# Fitting a minibinder to a pyridoxamine 5'-phosphate oxidase domain protein

The surface this binder covers combines strands, loops and a short stretch of helix, with basic side chains, methionines and prolines. It belongs to a pyridoxamine 5'-phosphate oxidase N-terminal domain-containing protein.

Target sequence: MTTTHNWASFENQEPEFAAIVRARFAQYPHHVLGTLRRDGSPRLTGLNVDIRGGELWLGMMPGSMKARDLQRDPRFALHTNPGAGEEMPDGDARISGRAIELLDPPELHRYAEETETPHPFHLFHADLTEVVHTGIDGDDLVVRTWTPAHGLHTFRRGNDDEPPREESPTTPTD

Starting binder, 77 residues: GRFTEADRVWFIQNELELDDPENEEPITADTLRAALRQIKLKSGDDYFDEDAREFFDYIKDHVEDPADFDEILEEVR

Computed backbone of the complex, before any changes:
């Protein structure tokens, strides 16, 4: 039996890390979504995402192929917009999970009113399985990975030939 | 603001997915209506008609019933 973990669950466990990831998704309106075609091969498309009311929301046009992919196999990967080749001093983020379609008409109506999303559309919220931020701190590459089972782990690699090292957790609670 | 050429290209590729050869479904009236509503949000009243007509010219070969366009445009306006 598997417990789902939405944005609020992630954010409650790691509020400072969640704020970093939210800021990366807020930097651009369009991001890259990976879904699975019928034969299991990857599909990449762009979309807008929204972090609202404790959920990560993925909205899509009616009958879009990415929506049909998710209805068949809910696994997704999501990556922040890479930009136009500009330096990204705050790094990038990616999220993996399973998309759960919202089908209840009153809830869809409320979402559409809050976000000014024109009907009709498909809407999914995310069960998160992994959240990763990759960035630079001085000369170091820093990779932070959260999963529901293992929590947040930080790996740091200098620009020498030493292997990456895991840093001690820096959570607010001991 | 305006719904620019870059916005149109992005929308066609990513929202409608028309550049994917596996996408064989025509754009229904409901999808066209939703698309024009999104264009209106970006264009505003001043540019909506121009941006909507330009958009339709690019996609009309994919639309199930292109004769519906003028009625839908008026509805969204």
């Amino acid at each position: 039996m598997t417990t789902t973990h939405n944005w609020a669950s992630f954010e409650n466990q790691e509020p400072e890390f969640a704020a970093i990831v939210r800021a990366r998704f807020a930097q651009y309106p369009h991001h890259v979504l990976g879904t699975l075609r019928r034969d299991g091969s990857p599909r990449l498309t762009g979309l807008n995402v929204d972090i609202r009311g404790g959920e990560l929301w993925l909205g899509m046009m009616p009958g879009s192929m990415k929506a049909r992919d998710l209805q068949r196999d809910p696994r997704f990967a999501l990556h922040t917009n890479p930009g136009a080749g500009e330096e990204m001093p705050d790094g990038d983020a990616r999220i993996s999970g399973r998309a759960i379609e919202l089908l209840d008409p009153p809830e869809l109506h409320r979402y559409a009113e809050e976000t000014e999303t024109p009907h009709p559309f498909h809407l999914f919220h995310a069960d998160l399985t992994e959240v990763v931020h990759t960035g630079i701190d001085g000369d170091d590459l820093v990779v932070r990975t959260w999963t529901p089972a293992h929590g947040l782990h930080t790996f740091r690699r200098g620009n020498d030939d030493e292997p990456p090292r895991e840093e001690s957790p820096t959570t607010p609670t001991d | 603001g305006r719904f620019t050429e870059a916005d149109r290209v992005w929308f066609i590729q990513n929202e409608l997915e028309l550049d994917d050869p596996e996408n064989e479904e025509p754009i229904t009236a409901d999808t066209l209506r939703a698309a024009l509503r999104q264009i209106k949000l970006k264009s505003g009243d001043d540019y909506f008609d121009e941006d909507a007509r330009e958009f339709f010219d690019y996609i009309k070969d994919h639309v199930e019933d292109p004769a519906d366009f003028d009625e839908i445009l008026e509805e969204v306006r």

All structures and binding outcomes here are computed, not measured. Each trial makes swaps in the binder and is compared with the parent sequence, the best design so far.

## Two helices and the loop between them

Trial 1. What do Glu22→Asp, Ala34→Val and Asp65→Asn do?

Prediction: The binder is predicted to bind more tightly, and this becomes the parent sequence. Its loop residue Asp22 keeps a salt bridge to target Arg43 and adds target Arg37. In its second helix, Val34 reaches target Met61 as well as Pro120. Binder position 65 makes no steady contact either way. Either new contact could help.

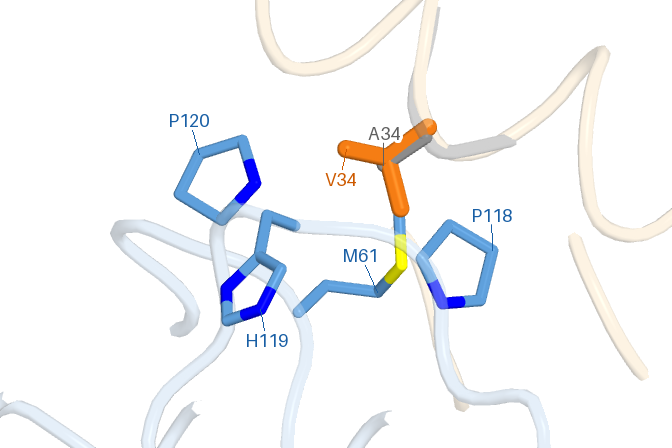
Ala34→Val beside target Met61 and Pro120, with the old side chain gray, the new one orange and target residues blue. These views use one predicted model apiece and draw its polar contacts as dashes; the text follows the consensus of the predictions, so the two can differ.

Trial 2. How does the binder fare with Asn14→Thr and Arg37→Met?

Prediction: It is much less likely to bind, by the model. Thr14, in the first helix, loses asparagine's hydrogen bond to the target's Gly46 backbone. Met37, in the second, loses arginine's bond to the target's His119 backbone. The binder also shifts, so neither loss can be singled out.

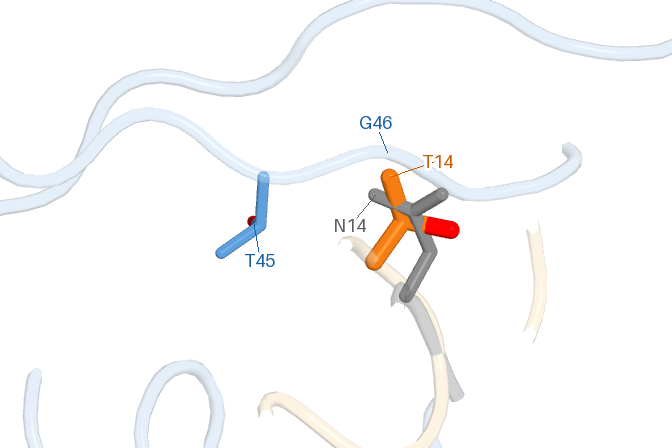
Asn14→Thr beside target Thr45 and Gly46.

Trial 3. What follows from Asp20→Thr and Leu41→Tyr?

Prediction: Weaker binding is expected. Neutral threonine gives up the loop's salt bridge from position 20 to target Arg43, a plausible cost. Binder Leu41 only grazes target Glu116, and tyrosine finds no steady partner.

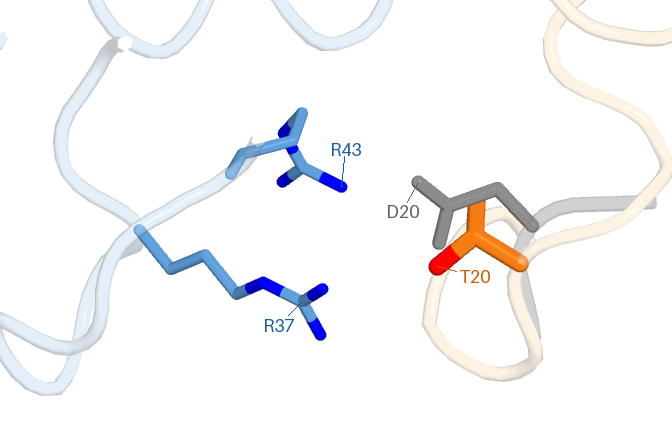
Asp20→Thr with target Arg37 and Arg43.

Trial 4. What about Glu17→Asp with Arg37→Tyr?

Prediction: The pair is predicted to bind more weakly. The loop's Glu17 hydrogen-bonds to the backbone of target Met65 and Lys66 and forms a salt bridge with Lys66. Aspartate, one carbon shorter, seems to reach only Met65. Binder Tyr37 retains target Pro118 but loses His119.

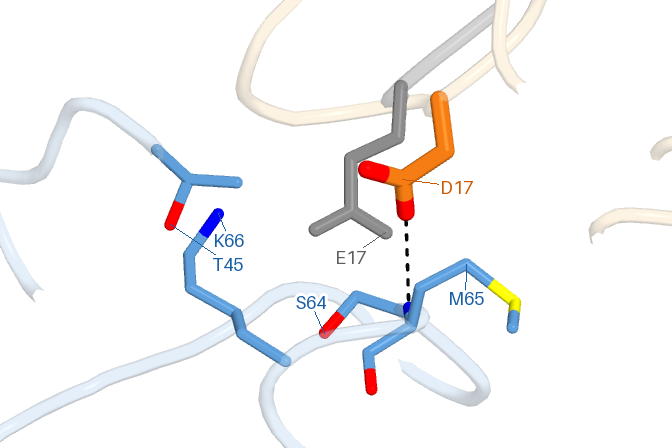
Glu17→Asp with target Ser64, Met65 and Lys66.

Trial 5. How do Glu25→Gly and Leu41→Met compare?

Prediction: Modelled binding is about the same, and the parent sequence stays. Binder Gly25 gives up only a glancing contact with target Arg68. Met41 rests against target Glu116 and Pro118, without evident benefit.

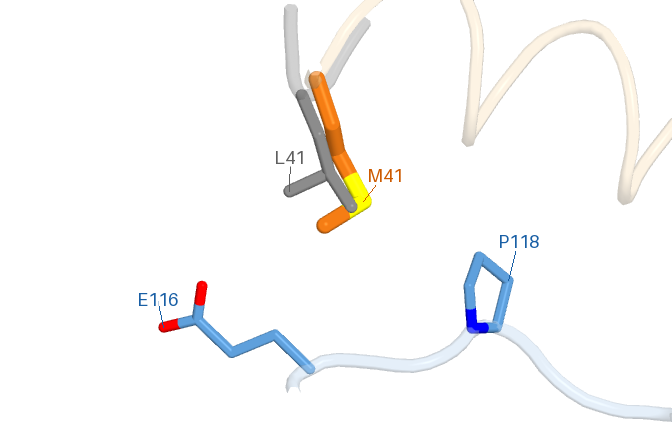
Leu41→Met beside target Glu116 and Pro118.

Trial 6. What happens with Asn14→Met and Arg37→Leu?

Prediction: Expected binding is far weaker. Binder Met14 spreads over target Val32, Thr45 and Gly46, but its side chain cannot replace the amide's hydrogen bond. Binder Leu37 keeps only target Pro118, and binder Trp10 leaves target Leu47. The added packing apparently fails to compensate.

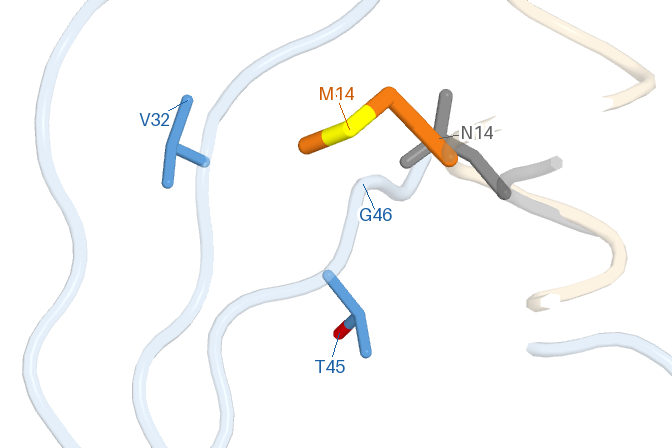
Asn14→Met with target Val32, Thr45 and Gly46.

## The proline-bearing loops and the helix at target Lys66

Trial 7. Where do Thr31→Val and Arg37→Glu lead?

Prediction: This design is more likely to bind, by the model, and becomes the parent sequence. Binder Val31 settles against target Pro62, which threonine only brushes, a sensible nonpolar match. Binder Glu37 keeps target Pro118 but loses the His119 bond. That bond from position 37 thus looks dispensable, pointing suspicion toward the accompanying swaps in trials 2, 4 and 6.

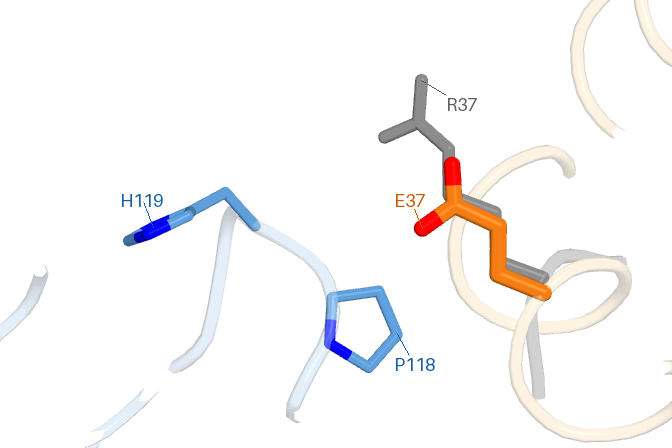
Arg37→Glu beside target Pro118 and His119.

Trial 8. What is the effect of Glu17→Tyr and Glu25→Gln?

Prediction: Binding becomes much less likely, by the model, and no reliable bound arrangement emerges. Contacts cannot be read, but binder Glu25 is peripheral, so losing Glu17's charge beside target Lys66 is the likelier cause.

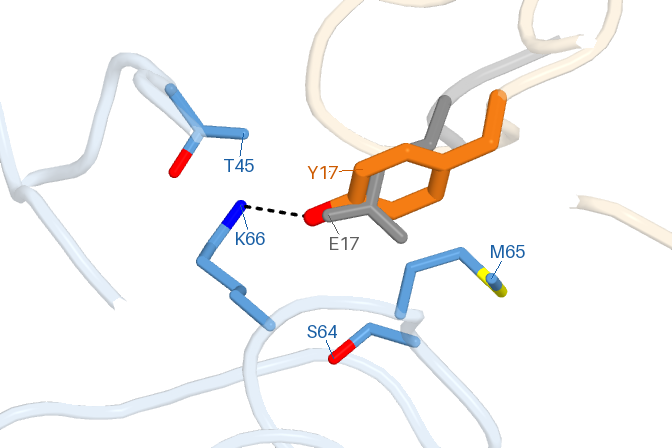
Glu17→Tyr with target Ser64, Met65 and Lys66.

Trial 9. How about Asp30→Glu and Gln38→Asp, both in the second helix?

Prediction: Computed binding is essentially unchanged, so neither swap is kept. The longer Glu30 reaches target Pro120, and Asp38 touches target Pro118 as glutamine does. Meanwhile, binder Val31 loses target Pro62 and binder Val34 loses Pro118, perhaps offsetting the gain.

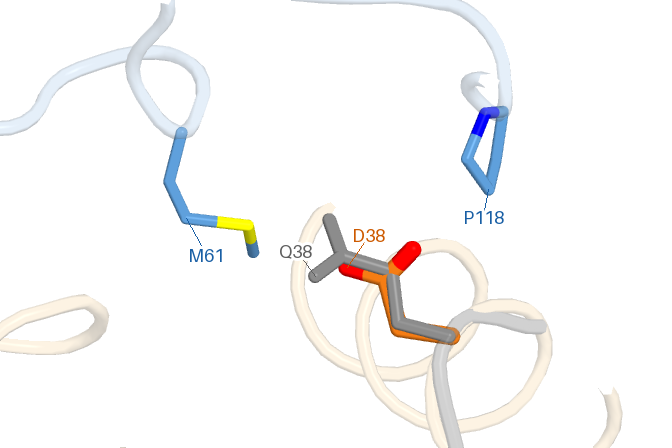
Gln38→Asp with target Met61 and Pro118.

Trial 10. What comes of Asp30→Tyr and Leu41→Phe?

Prediction: The binder is predicted to bind far more weakly. Its Tyr30 gains target Pro62, and its Phe41 covers target Glu116, Thr117 and Pro118, while its Val34 moves from Pro118 to Pro62. These contacts do not explain the drop.

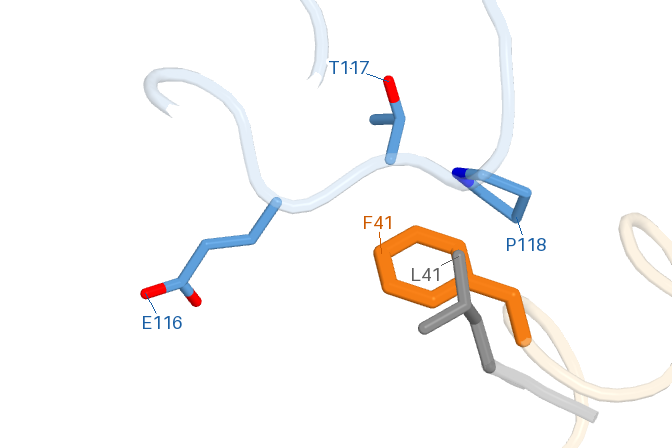
Leu41→Phe against target Glu116, Thr117 and Pro118.

Trial 11. What if Asp30→Glu accompanies Gln38→Lys?

Prediction: Tighter binding is predicted, making this the parent sequence. Binder Glu30 again reaches target Pro120, while Lys38 spans target Met61 and Pro118. Binder Leu41 gains Pro118, and Val34 takes over Pro62 from Val31. Only position 38 differs from trial 9, so lysine is favored over aspartate there, perhaps because its long carbon chain can lie across both nonpolar partners.

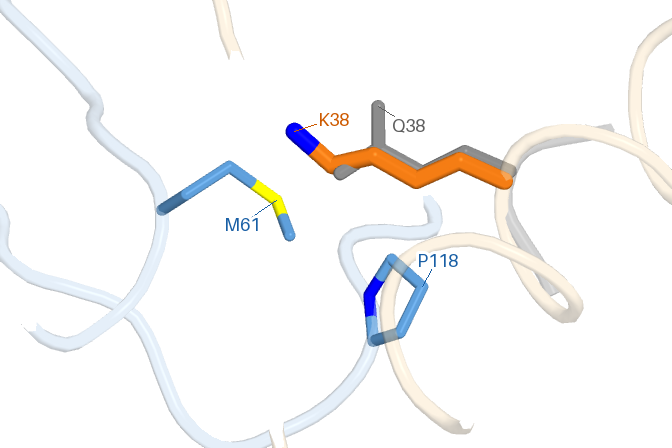
Gln38→Lys with target Met61 and Pro118.

Trial 12. How do Glu17→Tyr, Glu30→Asp and Leu41→Val fare together?

Prediction: They make the binder much less likely to bind, by the model. Tyr17 hydrogen-bonds to target Ser64 and Lys66 but cannot form a salt bridge. The shorter Asp30 and Val41 withdraw from target Pro120 and Pro118, and binder Asp22 loses target Arg43. Any of these losses may contribute.

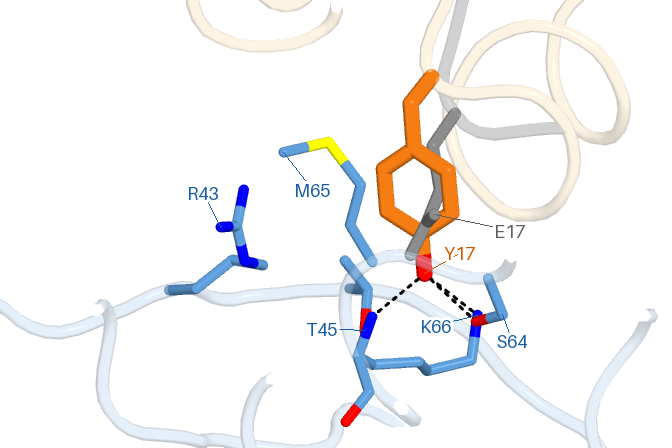
Glu17→Tyr with target Arg43, Thr45, Ser64, Met65 and Lys66.

## Around target Met61 and Gly46

Trial 13. What do Glu15→Ile and Ala35→Met bring?

Prediction: Modelled binding is much weaker. Binder Ile15 touches target Met61 as glutamate does, and position 35 still only skims it. The losses lie elsewhere: binder Phe11, Arg33 and Val34 let go of target Met61, His119 and Pro62, respectively, suggesting a disturbed fit.

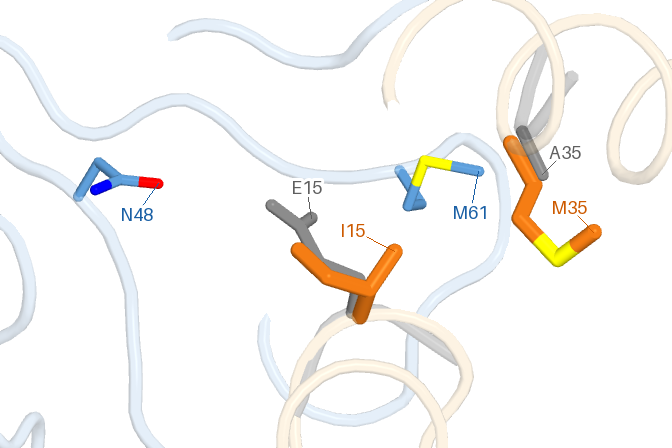
Glu15→Ile and Ala35→Met with target Asn48 and Met61.

Trial 14. What results from Asn14→His and Val34→Tyr?

Prediction: The design is expected to bind far more weakly. Binder His14 preserves asparagine's hydrogen bonds, and Tyr34 adds target Pro118, Pro120 and Phe121 to valine's partners. However, binder Arg33, Lys38 and Leu41 each lose a contact, so the larger rings may be displacing their neighbors.

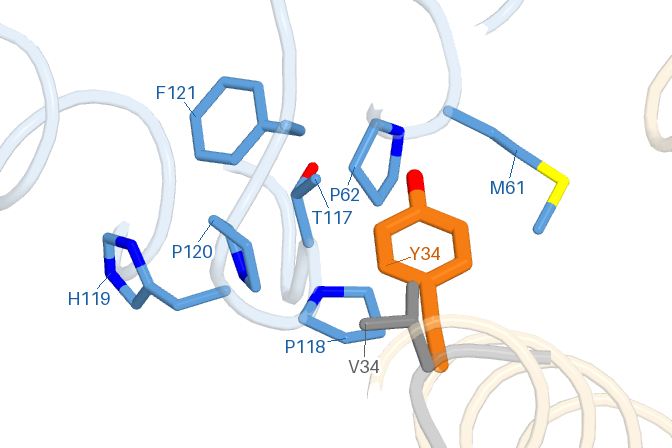
Val34→Tyr among target Met61, Pro62, Pro118, Pro120 and Phe121.

Trial 15. How does Phe11→Ile combine with Glu17→Asp?

Prediction: Computed binding is far weaker. In the first helix, Ile11 no longer reaches target Met61, which phenylalanine's ring covers. Binder Asp17 again misses target Lys66. Both side chains may simply be too short.

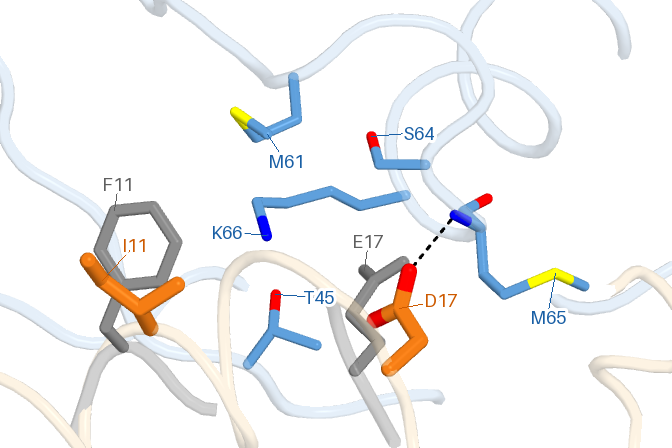
Phe11→Ile and Glu17→Asp with target Met61, Met65 and Lys66.

Trial 16. What about Ala35→Met alongside Glu37→Gln?

Prediction: This variant is less likely to bind, by the model. Binder Gln37 keeps target Pro118, and Met35 remains marginal to target Met61. Binder Phe11 and Arg33 lose their contacts as in trial 13, which casts suspicion on the shared methionine.

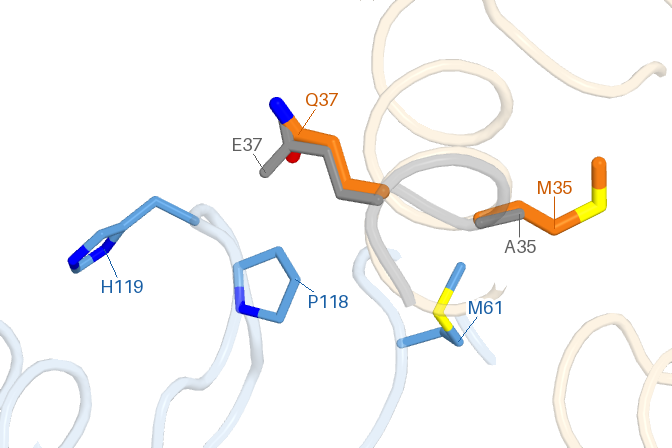
Glu37→Gln and Ala35→Met with target Met61, Pro118 and His119.

Trial 17. Where do Asn14→Leu and Asp20→Tyr leave the binder?

Prediction: It is far less likely to bind, by the model, with no dependable placement on the target. Leucine lacks the amide that bonds to target Gly46, and tyrosine lacks the charge that pairs with target Arg43. Either could matter.

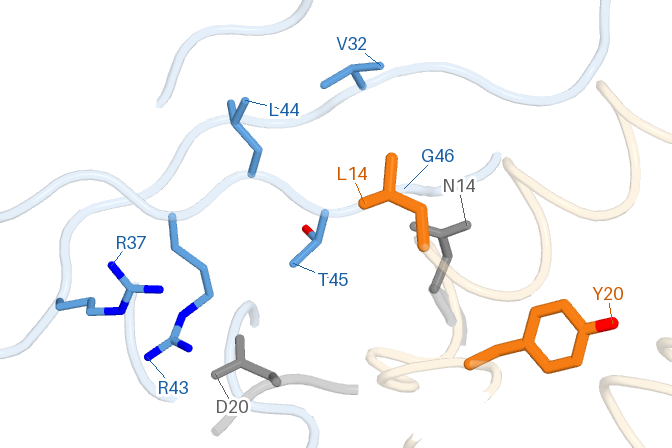
Asn14→Leu and Asp20→Tyr with target Arg37, Arg43, Thr45 and Gly46.

## The whole interface

The best design comes from trial 11 and is predicted to bind far more tightly than the starting binder, with a confidently modelled interface. It carries Glu22→Asp, Asp30→Glu, Thr31→Val, Ala34→Val, Arg37→Glu, Gln38→Lys and Asp65→Asn.

Final sequence: GRFTEADRVWFIQNELELDDPDNEEPITAEVLRVALEKIKLKSGDDYFDEDAREFFDYIKDHVENPADFDEILEEVR

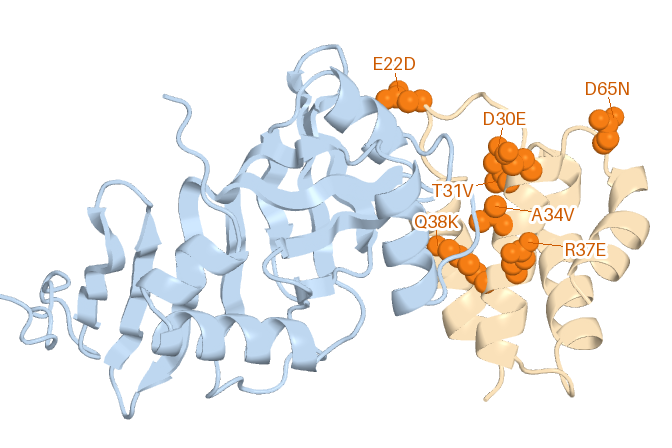
The final complex, with the target pale blue, the binder pale orange and side chains that differ from the start as orange spheres.

The predictions favor an acidic binder loop, with Glu17 reaching target Lys66 and its neighboring backbone, and Asp20 and Asp22 meeting the target's arginines. In the first helix, they favor Asn14 against target Gly46, alongside aromatic Trp10 at target His30 and Leu47 and Phe11 at target Met61.

In the second helix, compact Val34 suits target Met61 and Pro62. The longer Glu30, Glu37, Lys38 and Leu41 lie against target Pro118 or Pro120, and Arg33 bonds to the target's His119 backbone.

Because the swaps come in groups, individual preferences remain inferences. The predictions argue against replacing binder Asn14, shortening or neutralizing Glu17, removing Asp20's charge, putting methionine at 35, or placing aromatic rings at 30, 34 or 41, even where those rings add contacts.